Student: The target is a histidine kinase dimerization/phospho-acceptor domain-containing protein from Gammaproteobacteria, possibly a single domain of it. Its site is a helical surface with an adjoining loop, and the binder is an antibody Fv.

The target sequence: KLNPNTTRELTPLVSNLNRLVRSERERYDKYPTTLTDLTHSLKTPLAVMQSTLRSLRGENISVDEAEPVMLEQISRISQQIGYYLHRASMRSG

The starting design: VH: EVQLVQSGGDLVQPGGSLRLSCAVSGFTISDYYMTWVRQAPGRGLEWVSLIRRRGTTYYADSVKGRFTISRDNSKNTLYLQMNSLRVEDTAVYYCARAKLTFMASFALDYWGQGTLVTVSS VL: DIQMTQSPSALSASVGDRVTITCQASQDLVYTVNWYQQKPGKAPKLLIYDADKLQTGVPSRFSGGGSGTDFTFTISSLQPEDIATYYCHQGLYLPWTFGQGTKVELK

Structure prediction before any mutation:
């Protein structure tokens, strides 16, 4: 039923799985400053978006004034996320 | 050089009317929000009214229906028409330019010299 | 309406002293608090906007900070020409509102 050759053939798969799990843990452990940097870089654009929406809600500014500000901050957030994901990829490669 | 030069302050009786003027140089008035802020003698600052770049107007509840903010773009001049004046409207009135900041809020970066309006019998 | 509460209402300090004024907002303003200086008989002058941004032409001894509902204004080394009343202000929600003012005097 269980073939000794089948057990030997599974050994490389178990070894590869264990290595993959260890690599994921080490990757998270090695890049704490990347997450901190990303958090810091996102604070300002998020704050701008928050104040812009509050300003718009109270009719302090118009939609024409708010929309380009919101789109610019979304673009900045996307760029920051892309930048830090690229840095994380370069470190593991 | 940015300058806001005010005129039109006076002593008036309750129920009277008065028009304040704020002549602007150094920038185009319709490119900015413009505002009026007042300060009763010995008291703090109170926002009165604003006019947006595109002409929409807003008023503090204490003056709504009695005061009208307006501008004449050809003269680069801001006005405040004050009707049905009350003793509690007695104050120094300032015109100011409202700068839209990076945070989508407003700061008052240039002010006129102020003009006194006194309402008494 | 947003209440802006300054503390203290008045203070006395010597030339060279560090002066700190606080402003508490009744609602979260993020960073949107401005600070003005007003000398007797004169119009207010903008010093700080958006909590910590120094207006052009304002000396670097003036600074601001804080966020949310709690904001500070600091003069790092008081000069005789800094004798004035200082106001915090929010320009995020209509009606725009000011603190009641803090009078700074020489000892």

Tutor: Every structure and binding effect we discuss is computed, not measured. H: and L: mark the antibody's heavy and light chains, and unprefixed residues are the target's. Numbering runs sequentially along each chain.

Student: Can the H:Y33R variant out-bind the starting design?

Tutor: No, it is predicted to tie. The CDR-H1 tyrosine hydrogen-bonds to E65 and the N60 backbone. Arginine keeps that backbone bond, adds another to N60 and forms a salt bridge with E65, while H:R53 stops packing against E65. It looks like an even trade, and tyrosine stays.

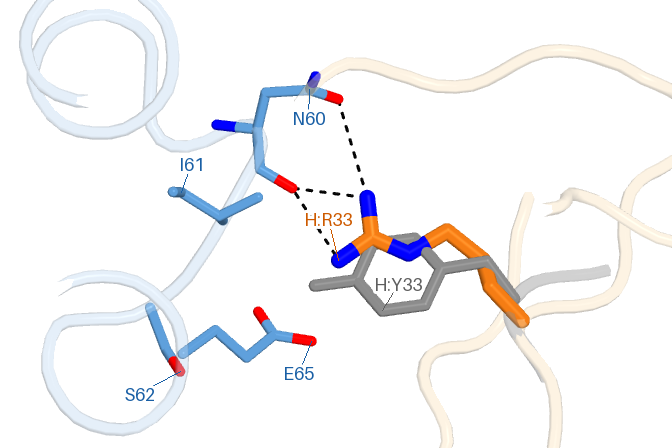
H:Y33R near N60 and E65, with the old side chain gray, the new one orange and target residues blue. The close-ups each come from a single predicted structure, whose polar contacts are dashed; some don't hold up in repeat predictions, and the text doesn't count them.

Student: Give a verdict on H:F106H/L:L92V: tighter, looser, or the same binding?

Tutor: Much looser, by prediction. H:F106 in CDR-H3 rests against N60 and I61, and L:L92 in CDR-L3 against S51 and S55. The variant has no reliable bound arrangement, and neither mutation can be blamed separately.

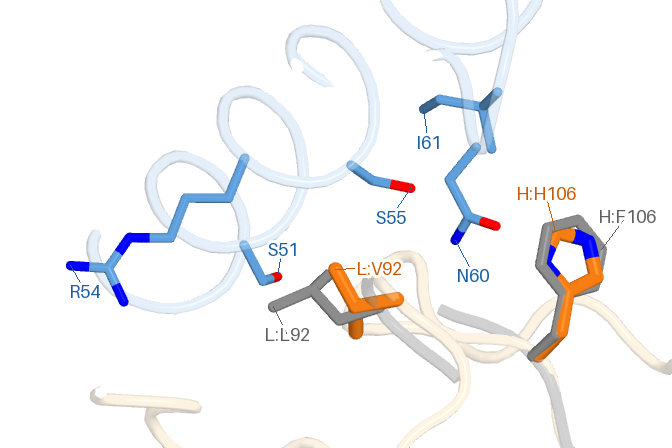
H:F106H/L:L92V overlaid on the earlier design's pose, with S51, S55, N60 and I61.

Student: What happens to binding if we go with H:M103L?

Tutor: Predicted binding gets weaker. This CDR-H3 methionine lies across A47 and V48, its backbone bonded to S51. Branched leucine may fit that helical patch less well, but its placement is too uncertain to tell.

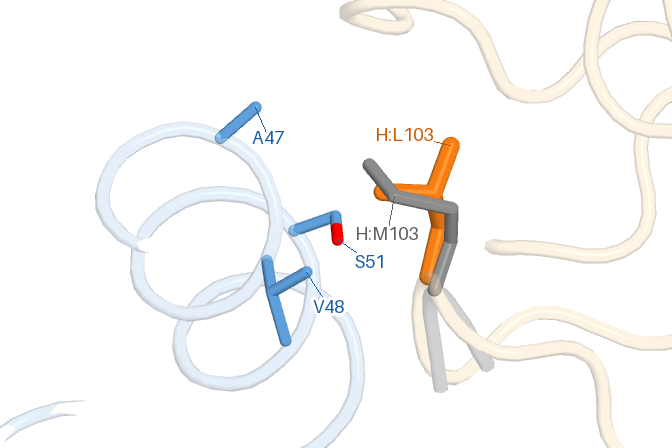
H:M103L beside A47, V48 and S51.

Student: Say whether H:Y33S/H:M103F raises binding.

Tutor: It doesn't; modelled binding is flat. Serine gives up the tyrosine's contacts, while H:R52 shifts its bonds from E59 and I61 to N60 and E65. Phenylalanine retains methionine's contacts and also packs against S51. Gains may offset losses, and neither mutation is kept.

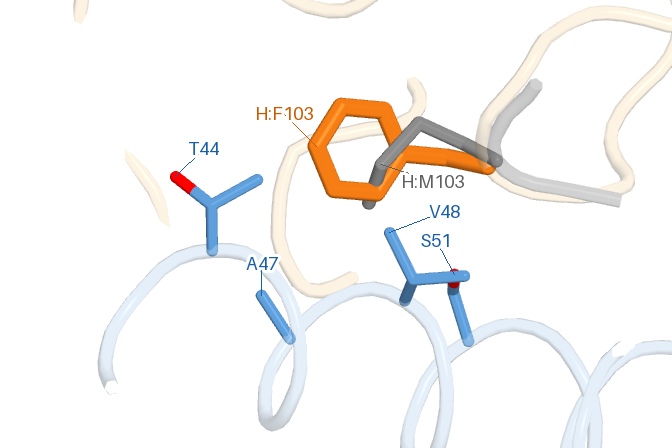
H:M103F beside A47, V48 and S51.

Student: How would you characterise the impact of H:F106S on the bound state?

Tutor: It is predicted to be greatly destabilised. Small, polar serine replaces the ring that covers N60 and I61, and no dependable pose emerges. Lost packing or an altered CDR-H3 shape could be responsible in this design.

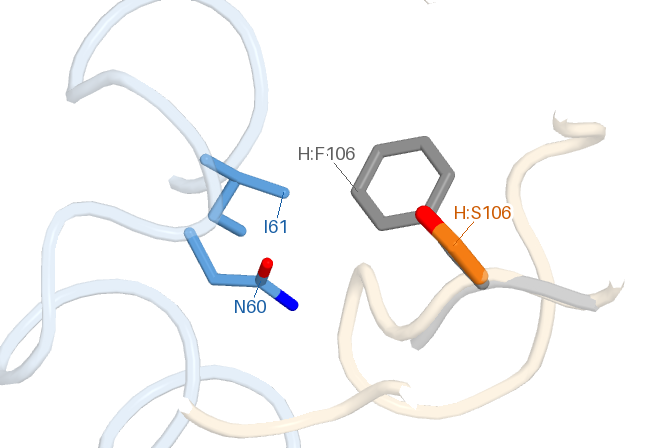
H:F106S overlaid on the earlier design's pose, with N60 and I61.

Student: Can the L:Y93Q variant out-bind the running best?

Tutor: No, the prediction is a tie, so the starting design stays. The CDR-L3 tyrosine leans on R54, whereas glutamine only grazes R54, G58 and N60. L:D28 gains a hydrogen bond to Q50. The ring seems dispensable.

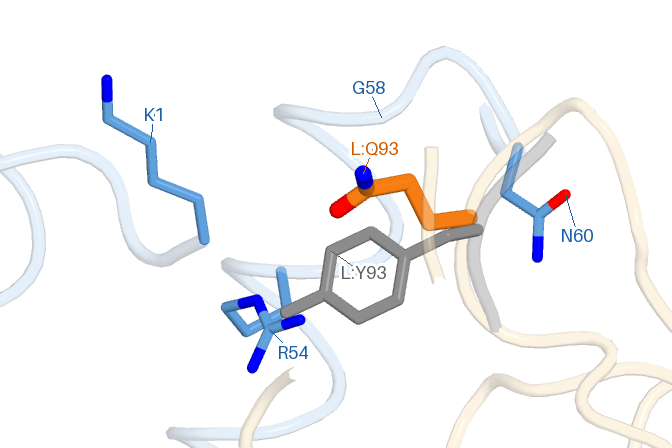
L:Y93Q beside R54, G58 and N60.

Student: Is L:L92F/L:Y93E tighter, looser, or the same?

Tutor: Far looser in the model. The original pair packs against S51, R54 and S55, and the variant cannot be placed with confidence. Phenylalanine might crowd the helix, but the new charge could also matter.

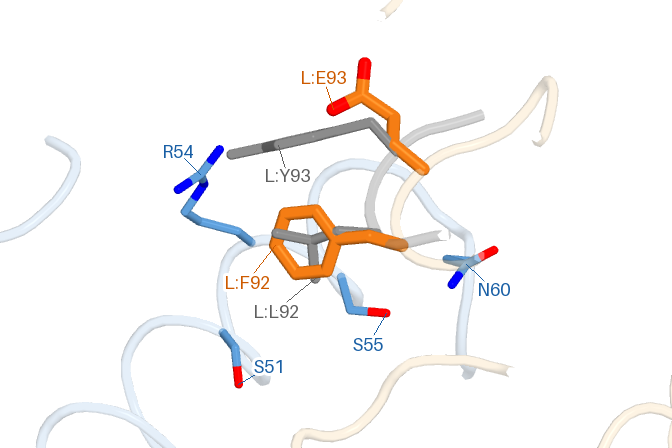
L:L92F/L:Y93E beside S51, R54, S55 and N60.

Student: What happens with H:Y33W/L:G91Y?

Tutor: Computed binding gets much weaker. H:Y33 and the backbone of L:G91, in CDR-L3, both hydrogen-bond to N60. Enlarging both may leave that target loop too little room, though there is no trustworthy structure to confirm it.

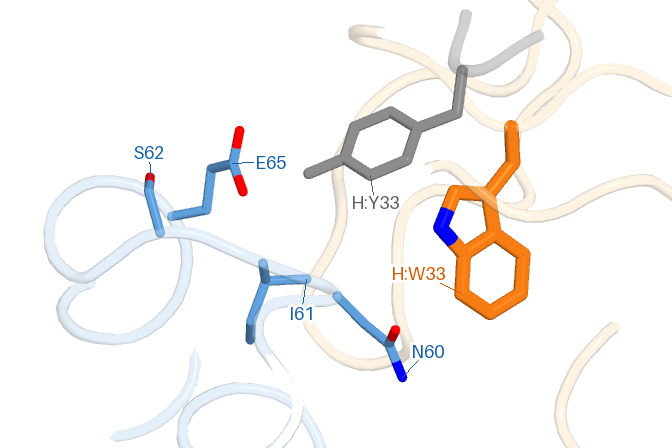
H:Y33W beside N60, I61, S62 and E65.

Student: Say whether H:Y33F/L:T32I raises binding.

Tutor: It doesn't; it sharply lowers predicted binding. Phenylalanine lacks the hydroxyl for bonding to N60 and E65, and isoleucine replaces a CDR-L1 threonine that just brushes S51. The pose is unresolved, as is each mutation's share of the loss.

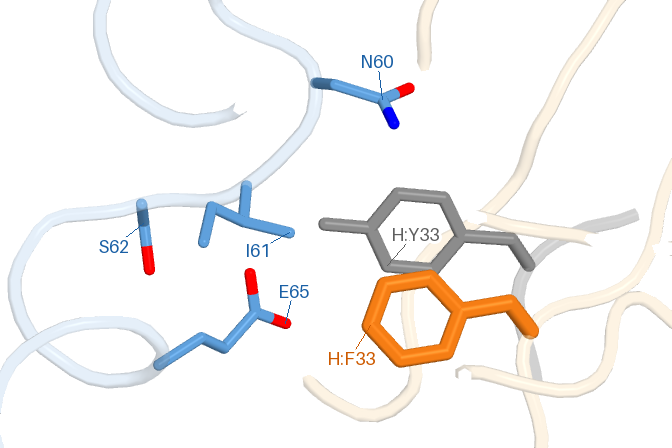
H:Y33F beside N60, I61, S62 and E65.

Student: How does H:F102E affect the bound state?

Tutor: It is predicted to be stabilised, making this the running best. The CDR-H3 phenylalanine packs against V48, which glutamate hardly reaches. H:Y33 also loses its bond to N60, and L:V30 its packing on S51. These losses don't explain the gain, though an acid might suit the nearby R76.

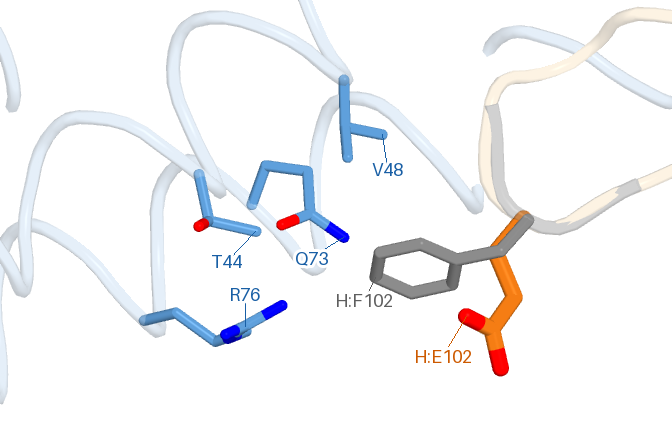
H:F102E beside T44, V48, Q73 and R76.

Student: With H:F102E carried forward, can L:Y31F out-bind the running best?

Tutor: No, it falls short in the prediction. Either ring at this CDR-L1 position sits against A47, so the contacts don't reveal why the hydroxyl helps.

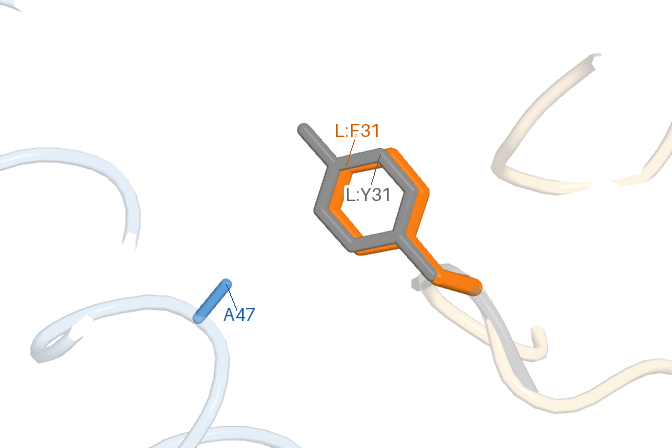
L:Y31F beside A47.

Student: What is the verdict on H:E102Q/L:L92Q?

Tutor: Much looser, as computed, despite added contacts. H:Q102 skims V48 as glutamate does, while L:Q92 hydrogen-bonds to S51 and packs against R54 and S55. Removing the charge may hurt, or stripping water from a glutamine in leucine's place may cost more than its bonds repay.

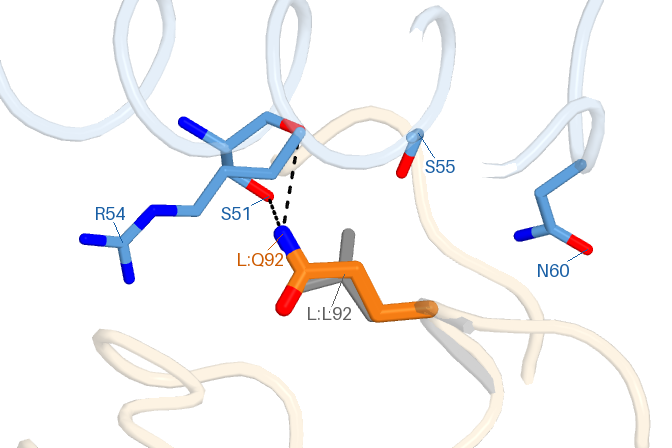
L:L92Q beside S51, R54, S55 and N60.

Student: What happens if we go with H:F106L/L:L94W?

Tutor: Binding is expected to weaken. H:L106 loses the ring's packing on N60 and I61. In CDR-L3, L:L94 rests on N60, but tryptophan merely grazes G58. Thinner packing around the target loop may outweigh the contacts that H:Y33 and H:M103 gain.

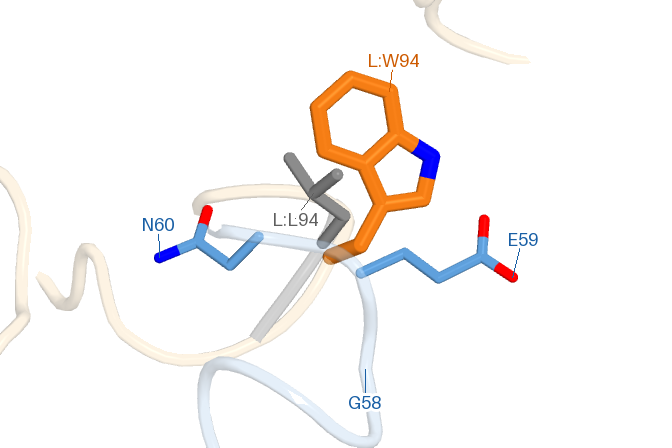
L:L94W beside G58, E59 and N60.

Student: Say whether H:R54D/H:M103Y raises binding.

Tutor: It does in the model, and both mutations join the running best. Aspartate in CDR-H2 forfeits arginine's salt bridge to D64, while tyrosine preserves methionine's contacts with A47, V48 and S51. H:E102 gains a salt bridge to R76, H:Y33 and L:V30 recover their lost contacts, and H:R52 loses its bond to I61. The benefit may be indirect, and cannot be assigned to either mutation.

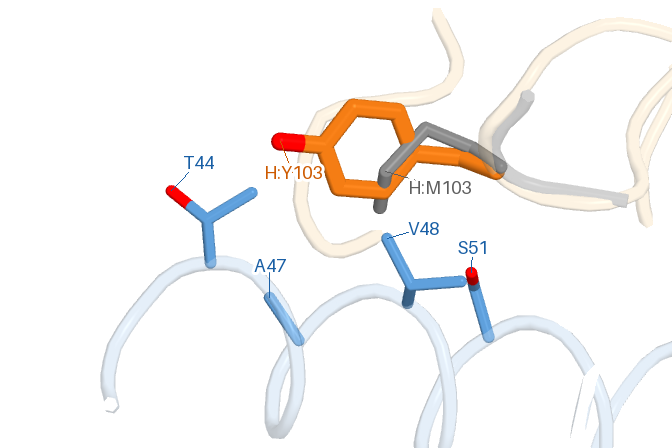
H:M103Y beside A47, V48 and S51.

Student: How would you characterise the impact of H:R53Y?

Tutor: The modelled bound state is strongly destabilised. This CDR-H2 arginine packs against E65 and pairs with its charge. Neutral tyrosine cannot form that salt bridge, a plausible cause, although the variant's own contacts are uncertain.

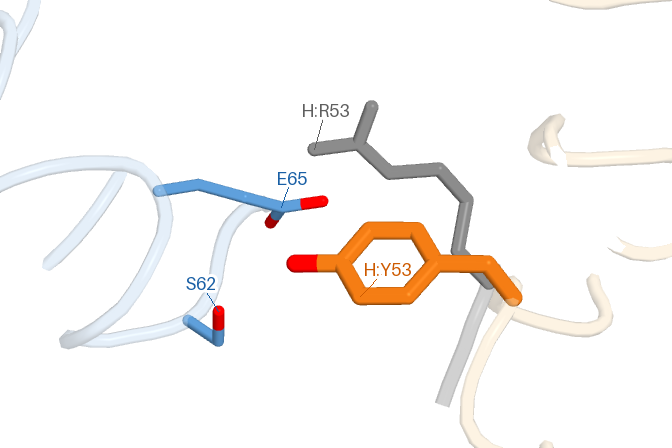
H:R53Y overlaid on the earlier design's pose, with S62 and E65.

Student: Can H:Y33F alone out-bind the running best?

Tutor: No, it is predicted to fall short. Without the hydroxyl, the hydrogen bonds to N60 and E65 disappear. H:R52 turns toward those residues, and both it and H:Y58 lose bonds to E59. Since arginine ties earlier, as does serine in a pair, this position may prefer a polar group rather than tyrosine specifically.

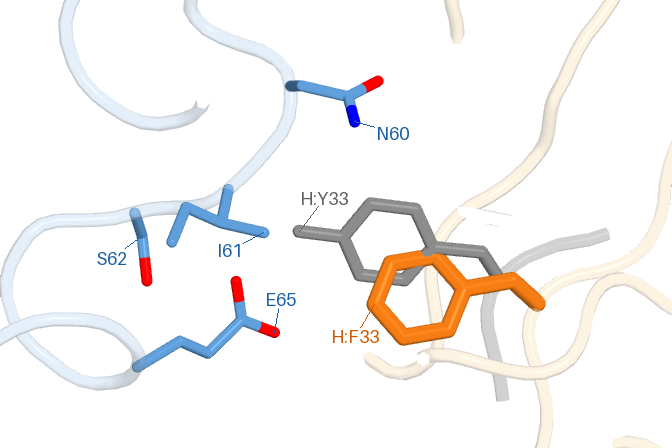
H:Y33F beside N60, I61, S62 and E65.

Student: Give a verdict on H:F106A/L:Y93A.

Tutor: Tighter, by prediction, and it becomes the running best. The alanines surrender the rings' packing on N60, I61 and R54, and the H:E102 salt bridge is among other contacts lost. However, H:L100 and H:R52 now pack against I61, and H:R52 bonds to its backbone again. Less bulk may let these neighbours settle closer. Size alone cannot explain it, given H:F106S; alanine's nonpolar character, the partner mutation or the intervening changes could make the difference.

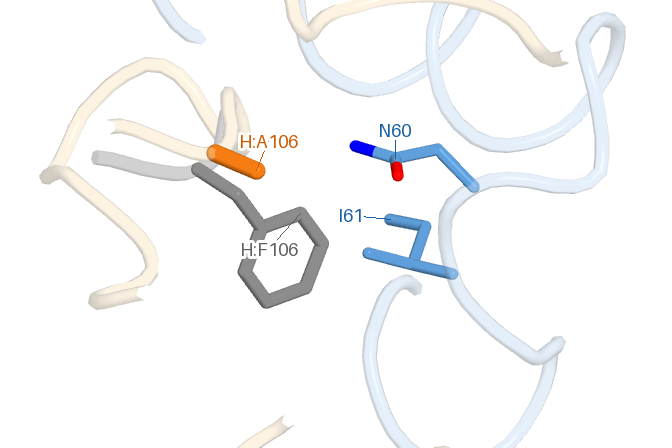
H:F106A beside N60 and I61.

Student: What happens to binding with H:R52N/L:V30H?

Tutor: It gets far weaker in the prediction, with no convincing pose. H:R52 bonds to the backbones of E59 and I61, and L:V30 in CDR-L1 fits against A47, Q50 and S51. Asparagine may be too short, histidine too bulky, or both.

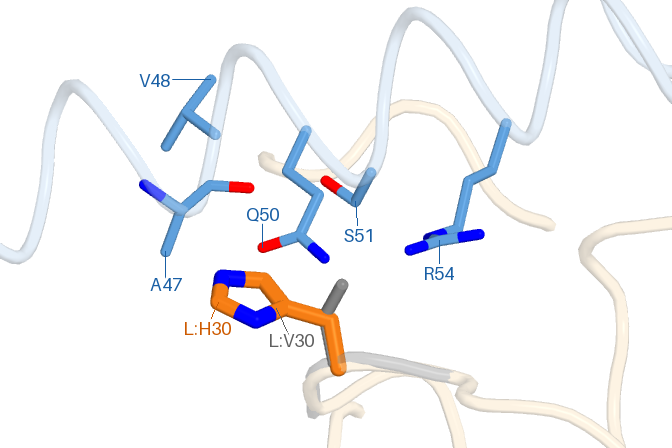
L:V30H overlaid on the earlier design's pose, with A47, Q50 and S51.

Student: Which design is best overall?

Tutor: The one carrying H:R54D/H:F102E/H:M103Y/H:F106A/L:Y93A, which is predicted to bind far better than the start.

Its sequence: VH: EVQLVQSGGDLVQPGGSLRLSCAVSGFTISDYYMTWVRQAPGRGLEWVSLIRRDGTTYYADSVKGRFTISRDNSKNTLYLQMNSLRVEDTAVYYCARAKLTEYASAALDYWGQGTLVTVSS VL: DIQMTQSPSALSASVGDRVTITCQASQDLVYTVNWYQQKPGKAPKLLIYDADKLQTGVPSRFSGGGSGTDFTFTISSLQPEDIATYYCHQGLALPWTFGQGTKVELK

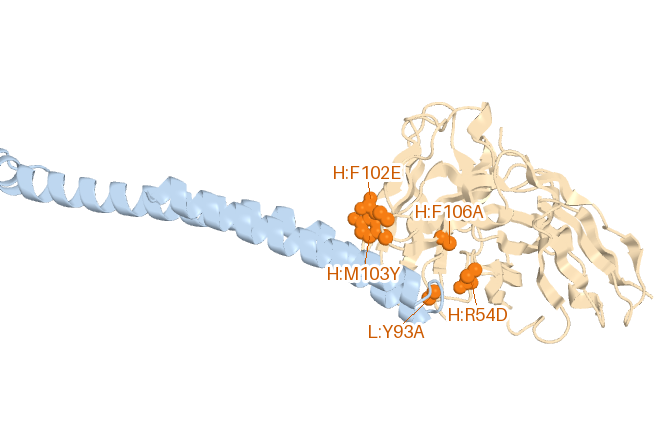
The whole final complex, with the target pale blue, the binder pale orange and side chains that differ from the start as orange spheres.

Student: What does this target want from a binder?

Tutor: Along the helix from A47 to S55, the predictions favor compact nonpolar side chains at L:V30, L:L92 and H:A104, tyrosines at L:Y31 and H:Y103, and an acid at L:D28 facing R54. At the edge, they prefer H:E102 to phenylalanine.

From G58 to E65, they favor hydrogen bonds and complementary charge: H:R52 reaching the loop backbone, H:R53 pairing with E65, and a polar group at H:Y33. L:G91, L:L94 and L:W96 surround N60, and H:L100 covers I61. H:A106 and L:A93 are supported only as a pair, as are H:D54 and H:Y103.

The predictions argue against removing the hydroxyls of H:Y33 or L:Y31, and against H:R53Y, H:M103L and H:F106S. Replacing H:R52, L:V30, L:G91, L:L92 or L:L94 also looks risky, though that evidence comes from paired mutations. Extra contacts alone are no guarantee of tighter predicted binding.